The target is bacterial 2-C-methyl-D-erythritol 2,4-cyclodiphosphate synthase.

Target sequence: MSECRYRVGVGFDSHALVSGRVLILGGVKIEHSKGLLGHSDGDVVIHSLIDALLGASGLPDIGELYPSDDDAYKGISSLSLLKSAYDLVLKNGYEIVNADITIIANEPKISNFKGVMIDTISSKLRTERDNINIKGKTFEGIDGGCESIASISVVMLKSMEGER

Starting binder: HPLTIPQRLGQVGEILQRFDDDPPTREQLDALRAYLAQLLAQAKTPKDQSRVYPHLKFVDDLDPNLDEARSAANVAAAGDKFAESRQ

This is the structural model for those sequences.
Amino acid sequence: MSECRYRVGVGFDSHALVSGRVLILGGVKIEHSKGLLGHSDGDVVIHSLIDALLGASGLPDIGELYPSDDDAYKGISSLSLLKSAYDLVLKNGYEIVNADITIIANEPKISNFKGVMIDTISSKLRTERDNINIKGKTFEGIDGGCESIASISVVMLKSMEGER
Amino acid sequence: HPLTIPQRLGQVGEILQRFDDDPPTREQLDALRAYLAQLLAQAKTPKDQSRVYPHLKFVDDLDPNLDEARSAANVAAAGDKFAESRQ
């Protein structure tokens, strides 16, 4: 049997907060006066996680797989994309070790939603909750007052154990 | 102007998004599969066909009646068609 291989990927996504949209982060609908601007549901947390997974596996990024200018993917659930992307990662011979996710938002506060986000993400990735970490940060003024939410995801993958 | 294949698929995506909060019934899943089959039959270009297959997978991923082994087989088949249609 070949030695187990480990790979690391990072993903980043950010979008402006705008009126008239529902806020969805980490697959969780959050009551707030604004939501994230985007062609899909705007879930920067899930999008950054997808790109980290795809990058660690050496697969095309989310924009190549699901172009944002393609009407076929308008409004599509980021959770559906997450499951599909991870299935490609599994088919490519890798499985998740852990993910560390940083959500950067001045508001809303996300601490009350972390547990549900972890439950949702770990379920879609078919991994234990302890493998998913989420932490919140603020921009500390460096955003110049622009209303945005950003997310950075770091993922470690390992080669799948097997008979080969 | 009638809706294009991509626009009709976008409407399917919006319906699937609602299921994140409220799981679909068997009837809803069956109706979406039938509709996607019609769109696939109408898709005249490989590009439009490549858009339909991922939506079929999104619907299958929501089906609670698929067992784990059967779901893994469906994922492999959908992944192959998806990869081929992306070329």
């Amino acid at each position: 049997m070949s030695e187990c291989r480990y790979r690391v990927g990072v993903g980043f996504d950010s979008h402006a907060l705008v009126s008239g949209r529902v806020l969805i982060l980490g697959g969780v609908k959050i009551e707030h006066s604004k939501g994230l601007l985007g062609h899909s549901d705007g879930d920067v947390v899930i999008h950054s996680l997808i790109d980290a997974l795809l990058g660690a596996s050496g697969l095309p990024d989310i924009g190549e797989l699901y172009p944002s200018d393609d009407d076929a993917y308008k409004g599509i659930s980021s959770l559906s994309l997450l499951k599909s992307a991870y299935d490609l990662v599994l088919k490519n011979g890798y499985e998740i070790v852990n993910a560390d996710i940083t959500i950067i938002a001045n508001e809303p506060k996300i601490s009350n939603f972390k547990g549900v986000m972890i439950d949702t993400i770990s379920s879609k990735l078919r991994t234990e909750r302890d493998n998913i970490n989420i932490k919140g940060k603020t921009f500390e003024g460096i955003d110049g007052g622009c209303e945005s939410i950003a997310s950075i995801s770091v993922v470690m993958l390992k080669s799948m154990e097997g008979e080969r | 102007h009638p809706l294009t294949i991509p626009q009709r698929l976008g409407q399917v995506g919006e319906i699937l998004q609602r299921f994140d909060d409220d799981p679909p019934t068997r009837e809803q899943l069956d109706a979406l599969r039938a509709y996607l089959a019609q769109l696939l039959a109408q898709a005249k270009t490989p590009k439009d066909q490549s858009r339909v297959y991922p939506h079929l997978k999104f619907v299958d991923d929501l089906d609670p009646n698929l067992d784990e082994a059967r779901s893994a087989a469906n994922v492999a088949a959908a992944g192959d068609k998806f990869a081929e249609s992306r070329q």

Every structure and effect described here comes from computational prediction rather than measurement.

## Mutant 1: position 76

We first swap alanine 76 to serine in the binder's fourth helix, where the alanine grazes the target's Lys91. Following this swap, the target is predicted to be bound far better, and the mutant becomes the template for further swaps. Serine also only grazes Lys91, but binder Phe82 gains packing on target Pro60 and Glu64. The first helix gives up a few contacts, and binder Asp20 no longer sits near the like-charged target Asp41. The benefit may come from this resettling.

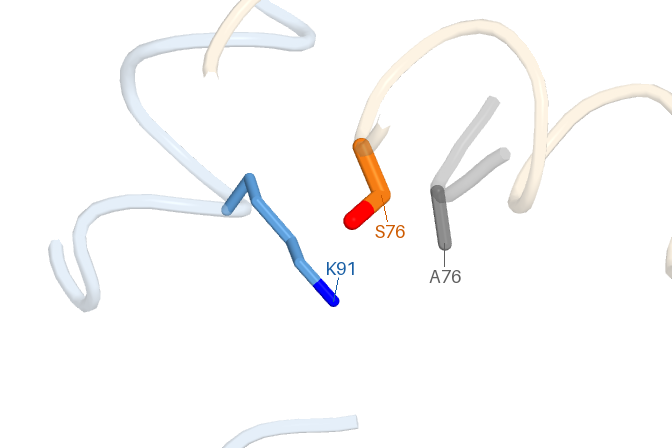
Alanine 76 to serine beside target Lys91, with the old side chain gray, the new one orange and target residues blue. Throughout, dashed lines are the polar contacts of just the one model drawn; some don't hold up in repeat predictions, and the text doesn't count them.

## Mutant 2: positions 54 and 83

Here we swap proline 54 to phenylalanine and alanine 83 to arginine. The proline, in the third helix, brushes target Tyr73 and Ser84; the alanine, in the fourth, has no steady contact. When both enter the template, predicted binding declines sharply. Phe54 packs on target Tyr66, Tyr73, Ile76, Leu81 and Ser84, but the binder shifts, and its His55, Val75 and Phe82 lose target Tyr73, Asp87 and Pro60, respectively. Either swap could be responsible.

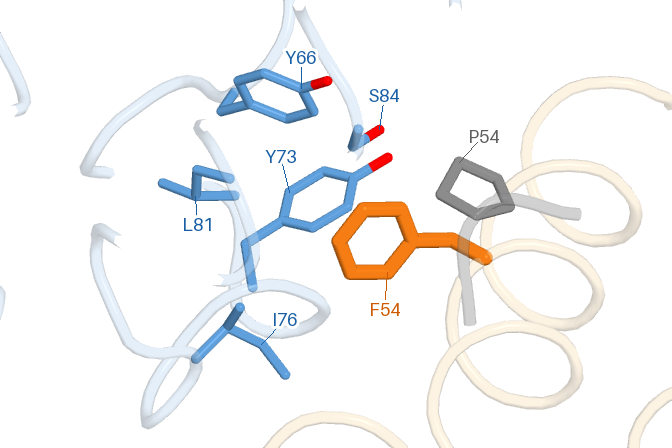
Proline 54 to phenylalanine with target Tyr66, Tyr73, Ile76, Leu81 and Ser84.

## Mutant 3: position 10

Next is glycine 10 to alanine, where the first helix skims target Asp71, Ala72 and Lys74. With this swap, binding is expected to weaken greatly. Alanine skims the same residues, but the binder moves and loses the backbone hydrogen bond from its Pro6 to target Ala72. Even a methyl group seems too much this close to the target's loop.

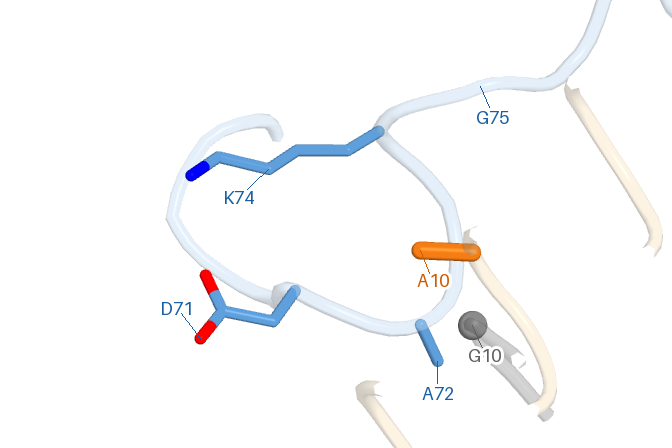
Glycine 10 to alanine with target Asp71, Ala72, Lys74 and Gly75.

## Mutant 4: position 83

Now we swap alanine 83 to arginine alone, at a position with no lasting target contact. The target is predicted to be bound far worse than by the template. Arginine finds no steady partner either, while its binder neighbor Phe82 loses target Pro60 and Glu64. The long side chain may unsettle this part of the helix, which could also account for mutant 2.

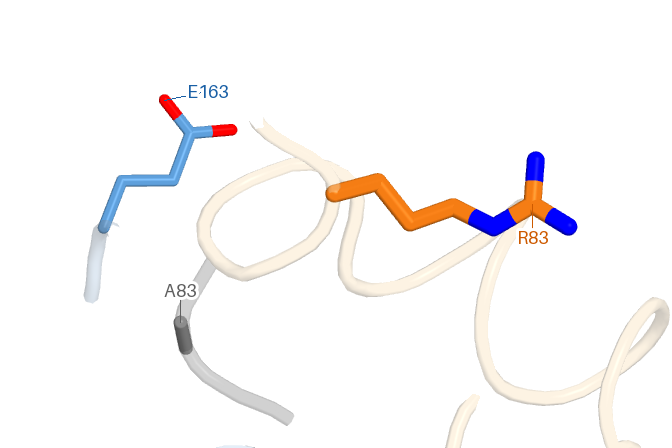
Alanine 83 to arginine with target Glu163.

## Mutant 5: position 55

This swap is histidine 55 to asparagine, in the third helix. The histidine hydrogen-bonds to the backbone of target Ala72 and packs on Ala72 and Tyr73. When asparagine is introduced, predicted binding falls steeply, and no reliable bound arrangement emerges. Asparagine can donate a hydrogen bond, but in this template it may leave too little bulk against Tyr73.

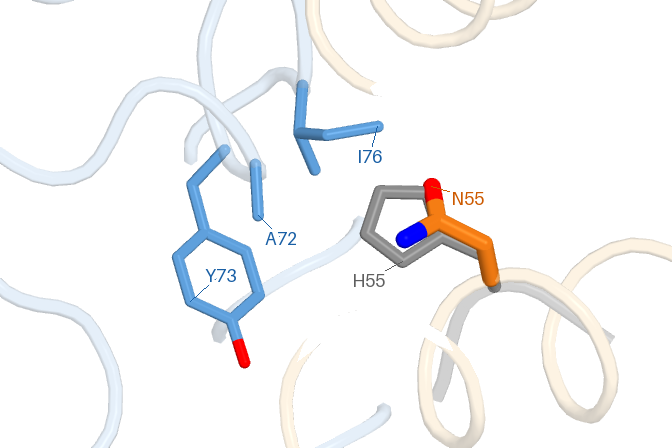
Histidine 55 to asparagine with target Ala72, Tyr73 and Ile76.

## Mutant 6: positions 34 and 66

We swap alanine 34 to threonine in the second helix and leucine 66 to proline in a loop. Neither old residue steadily touches the target. With the pair in place, modelled binding is much weaker. The new residues make no steady contact either, yet binder Val75 loses target Asp87, and Phe82 loses target Pro60 and Glu64. Perhaps the fourth helix sits differently, though we cannot say which swap matters.

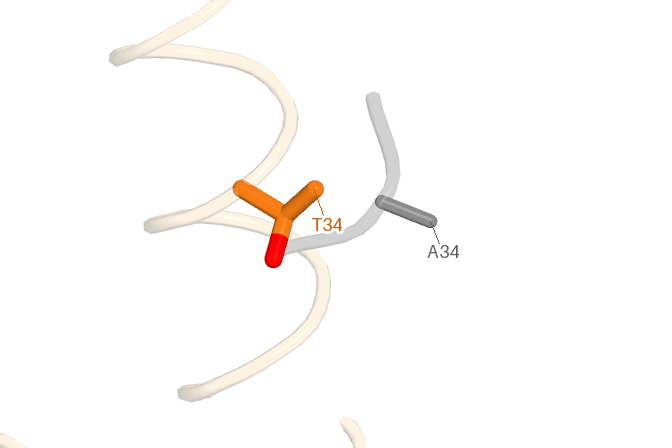
Alanine 34 to threonine, with no target residue close enough to draw.

## Mutant 7: positions 7 and 10

This mutant swaps glutamine 7 to isoleucine and glycine 10 to valine. The glutamine packs on target Asp71, and the glycine lies by Asp71, Ala72 and Lys74. Following these swaps, the target is expected to be bound far worse, and the binder cannot be placed with confidence. Crowding by valine would fit the alanine result, although isoleucine may contribute.

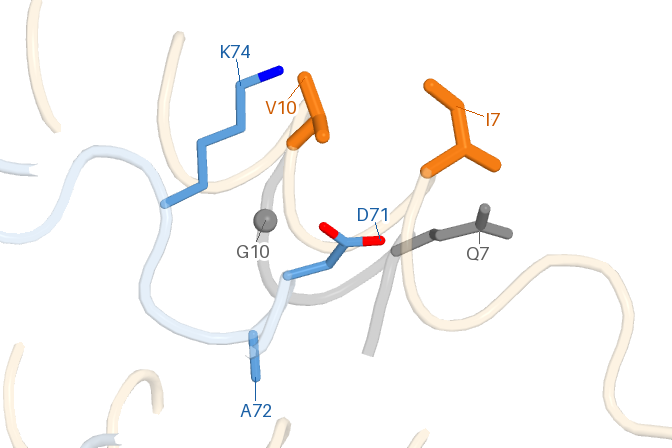
Glutamine 7 to isoleucine and glycine 10 to valine with target Asp71, Ala72 and Lys74.

## Mutant 8: positions 34 and 54

Here alanine 34 to threonine accompanies proline 54 to phenylalanine. The alanine is away from the interface, and the proline lightly touches target Tyr73 and Ser84. When both are introduced, computed binding drops sharply. Phe54 finds the same partners as in mutant 2, and binder His55 again loses target Tyr73; binder Arg51 also stops packing on target Asp70. The two rings may compete for room, but threonine could share the blame.

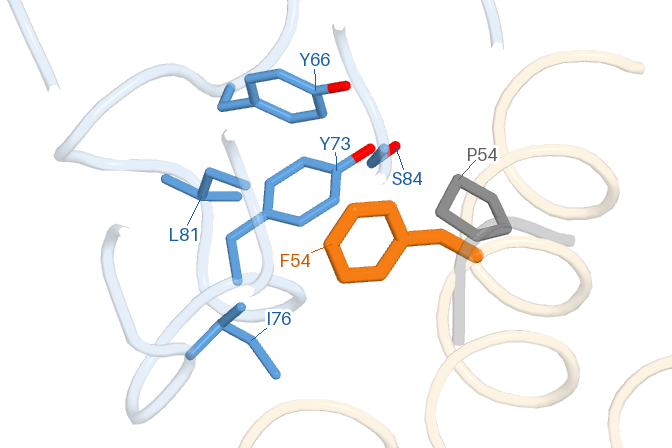
Proline 54 to phenylalanine with target Tyr66, Tyr73, Ile76, Leu81 and Ser84.

## Mutant 9: position 6

We swap proline 6 to histidine in the first helix. The proline packs on target Ala72 and shares a backbone hydrogen bond with it. With histidine, binding is predicted to weaken greatly, leaving no dependable model of the complex. Proline's compact, rigid ring probably helps set this backbone against the target's loop.

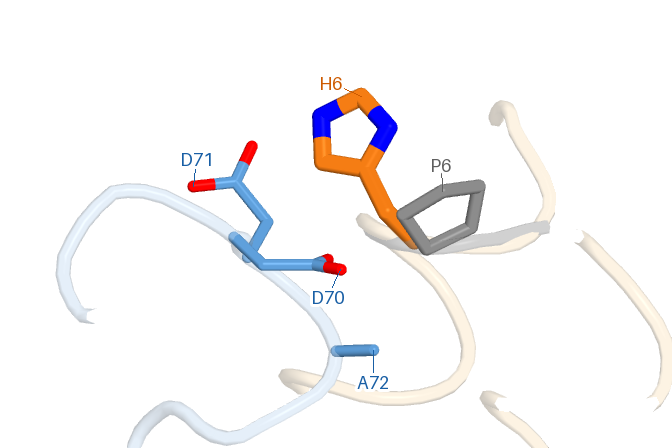
Proline 6 to histidine with target Asp70, Asp71 and Ala72.

## Mutant 10: position 61

The swap is aspartate 61 to histidine, in the third helix. The aspartate packs on target Lys83 and forms a salt bridge with it. Following this change, the target is predicted to be bound much more poorly, with no trustworthy placement of the binder. A largely neutral histidine cannot replace the charge pair, which is the likely cost.

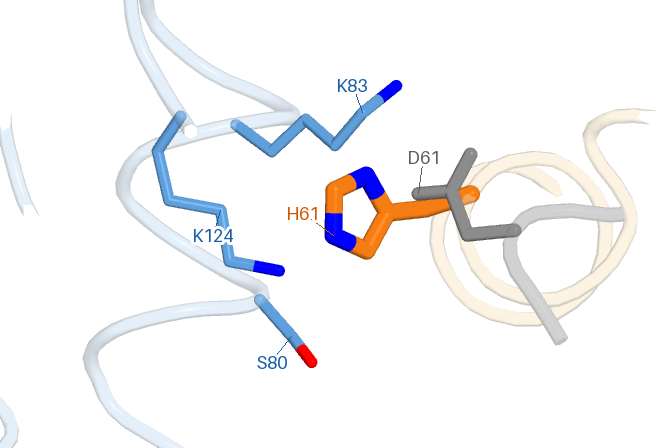
Aspartate 61 to histidine with target Ser80, Lys83 and Lys124.

## Mutant 11: positions 6 and 9

We swap proline 6 to aspartate and leucine 9 to tyrosine. Both old residues pack on target Ala72, and the proline adds its backbone hydrogen bond. When the pair enters the template, predicted binding declines steeply and the binder's position becomes uncertain. The aspartate could repel target Asp70 and Asp71, or the tyrosine could be too large.

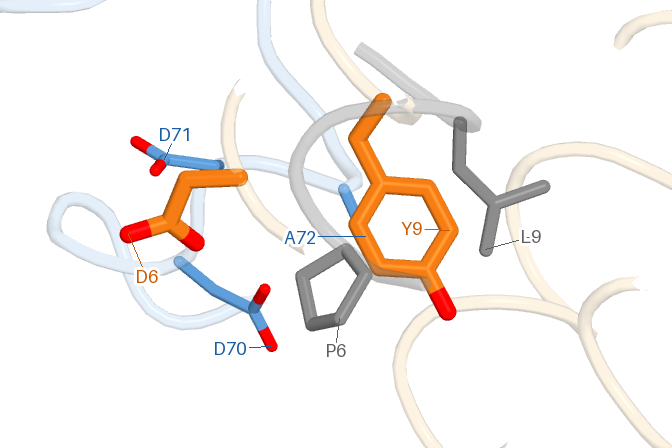
Proline 6 to aspartate and leucine 9 to tyrosine with target Asp70, Asp71 and Ala72.

## Mutant 12: positions 54 and 55

This mutant combines proline 54 to phenylalanine with histidine 55 to asparagine. The proline grazes target Tyr73 and Ser84, while the histidine packs on Ala72 and Tyr73 and hydrogen-bonds to the Ala72 backbone. With both swaps, binding is predicted to improve greatly, and this becomes the template, retaining Ser76.

Phe54 now packs on target Tyr66, Tyr73 and Leu88, and Asn55 keeps the hydrogen bond to Ala72. Binder Gly10 gains a backbone hydrogen bond with target Asp71, and binder Lys57 packs on target Ser84 and Asp87, although Pro6 and Gln7 lose some packing. Since asparagine alone fares badly, the swaps appear complementary: phenylalanine supplies the packing on Tyr73, and the smaller asparagine leaves it room.

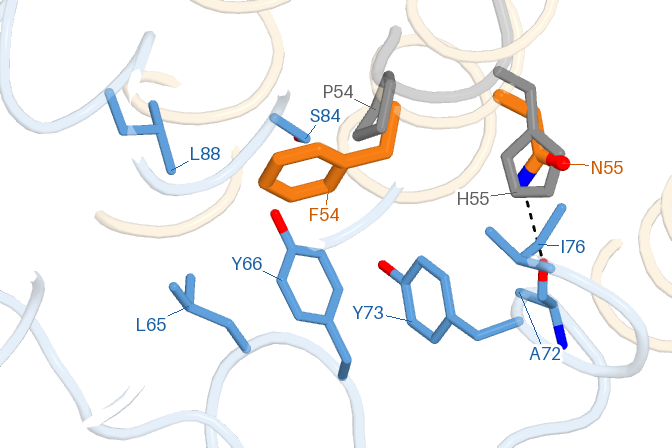
Proline 54 to phenylalanine and histidine 55 to asparagine with target Leu65, Tyr66, Ala72, Tyr73, Ile76, Ser84 and Leu88.

## Mutant 13: positions 13 and 82

We swap glycine 13 to alanine and phenylalanine 82 to glutamate. The glycine skims target Lys74, Gly75 and Ile76; the phenylalanine packs on target Pro60, Glu64 and Leu65. Following these swaps, the target is expected to be bound far worse than by the new template, and no convincing complex forms. Glutamate removes a hydrophobic ring and puts a like charge near Glu64, but the alanine may hurt too.

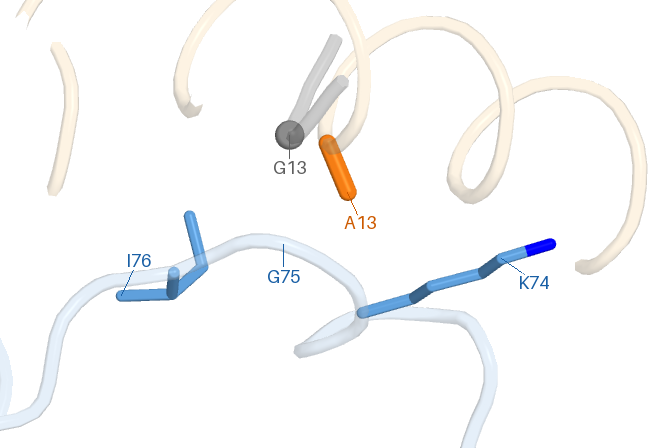
Glycine 13 to alanine with target Lys74, Gly75 and Ile76.

## Mutant 14: position 13

Now we swap glycine 13 to glutamate alone, where the first helix passes target Lys74, Gly75 and Ile76. When it is introduced, predicted binding falls sharply, without a reliable docking position. Glutamate might in principle pair with Lys74, but there is probably little room for a side chain here.

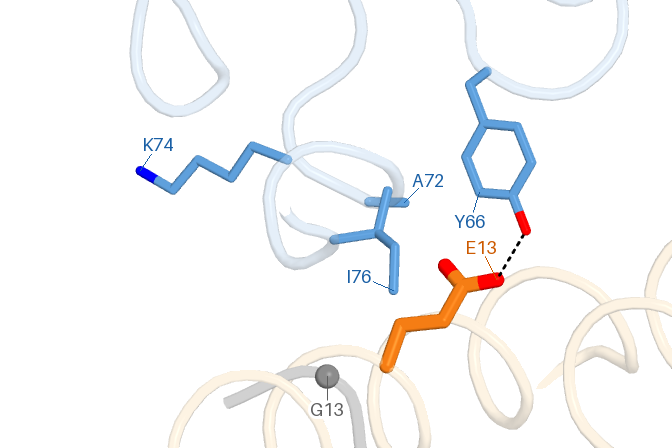
Glycine 13 to glutamate with target Tyr66, Ala72, Lys74 and Ile76.

## Mutant 15: position 61

Here we swap aspartate 61 to glutamine. The aspartate forms a salt bridge with target Lys83 but also lies near the like-charged target Asp87. With glutamine, binding is expected to weaken greatly, and the bound arrangement is uncertain. Together with the histidine result, this suggests that the salt bridge outweighs any repulsion.

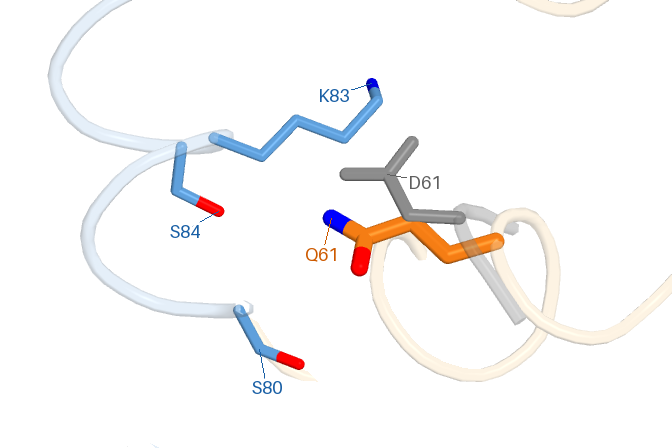
Aspartate 61 to glutamine with target Ser80, Lys83 and Ser84.

## Mutant 16: position 7

We swap glutamine 7 to alanine, at a position that only brushes target Asp71 in this template. Following the swap, the target is predicted to be bound about as well, and the template stays unchanged. Alanine makes the same glancing contact, so the longer side chain seems to add little.

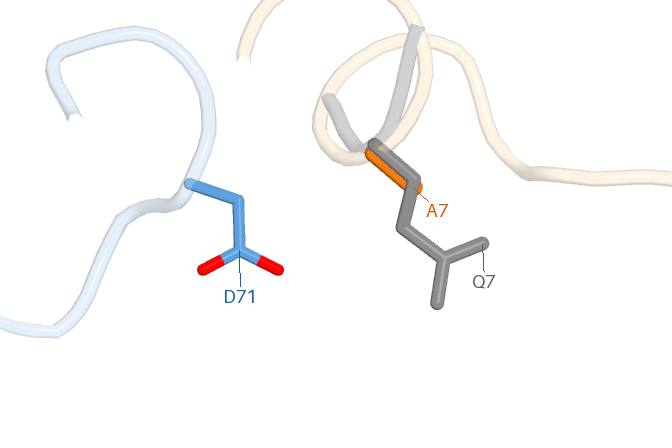
Glutamine 7 to alanine with target Asp71.

## What the target wants

The best design is mutant 12, which carries Phe54, Asn55 and Ser76. It is predicted to bind far better than the starting binder, with a confidently modelled interface.

Final binder: HPLTIPQRLGQVGEILQRFDDDPPTREQLDALRAYLAQLLAQAKTPKDQSRVYFNLKFVDDLDPNLDEARSAANVSAAGDKFAESRQ

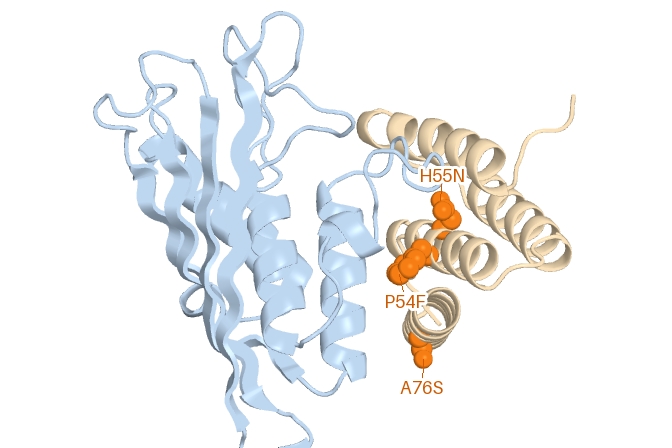
The final complex, with the target pale blue, the binder pale orange and the side chains changed from the start as orange spheres.

The predictions favor a close approach of the binder's first helix to the target loop from Asp71 to Ile76. That means proline at 6 and glycine at 10 and 13, with Pro6 and Gly10 making backbone hydrogen bonds and Leu9 resting on target Ala72. Position 7 tolerates alanine.

On the third helix, they favor aromatic packing around target Tyr73, supplied by Phe54 and Phe58, with a small hydrogen-bond donor at 55 for the target's Ala72 backbone. Phe54 and Asn55 are best introduced together. Position 61 needs its negative charge opposite target Lys83. Binder Glu14, Arg51, Lys57 and Arg86 form further salt bridges with target Lys74, Asp70, Asp87 and Glu64, respectively, though no swap tests them.

On the fourth helix, the predictions favor serine at 76 beside target Lys91, and the better designs keep Phe82 on target Pro60, Glu64 and Leu65. They argue against adding bulk at 6, 10 or 13, neutralizing 61, placing arginine at 83, or assuming that a position without target contacts is free to change.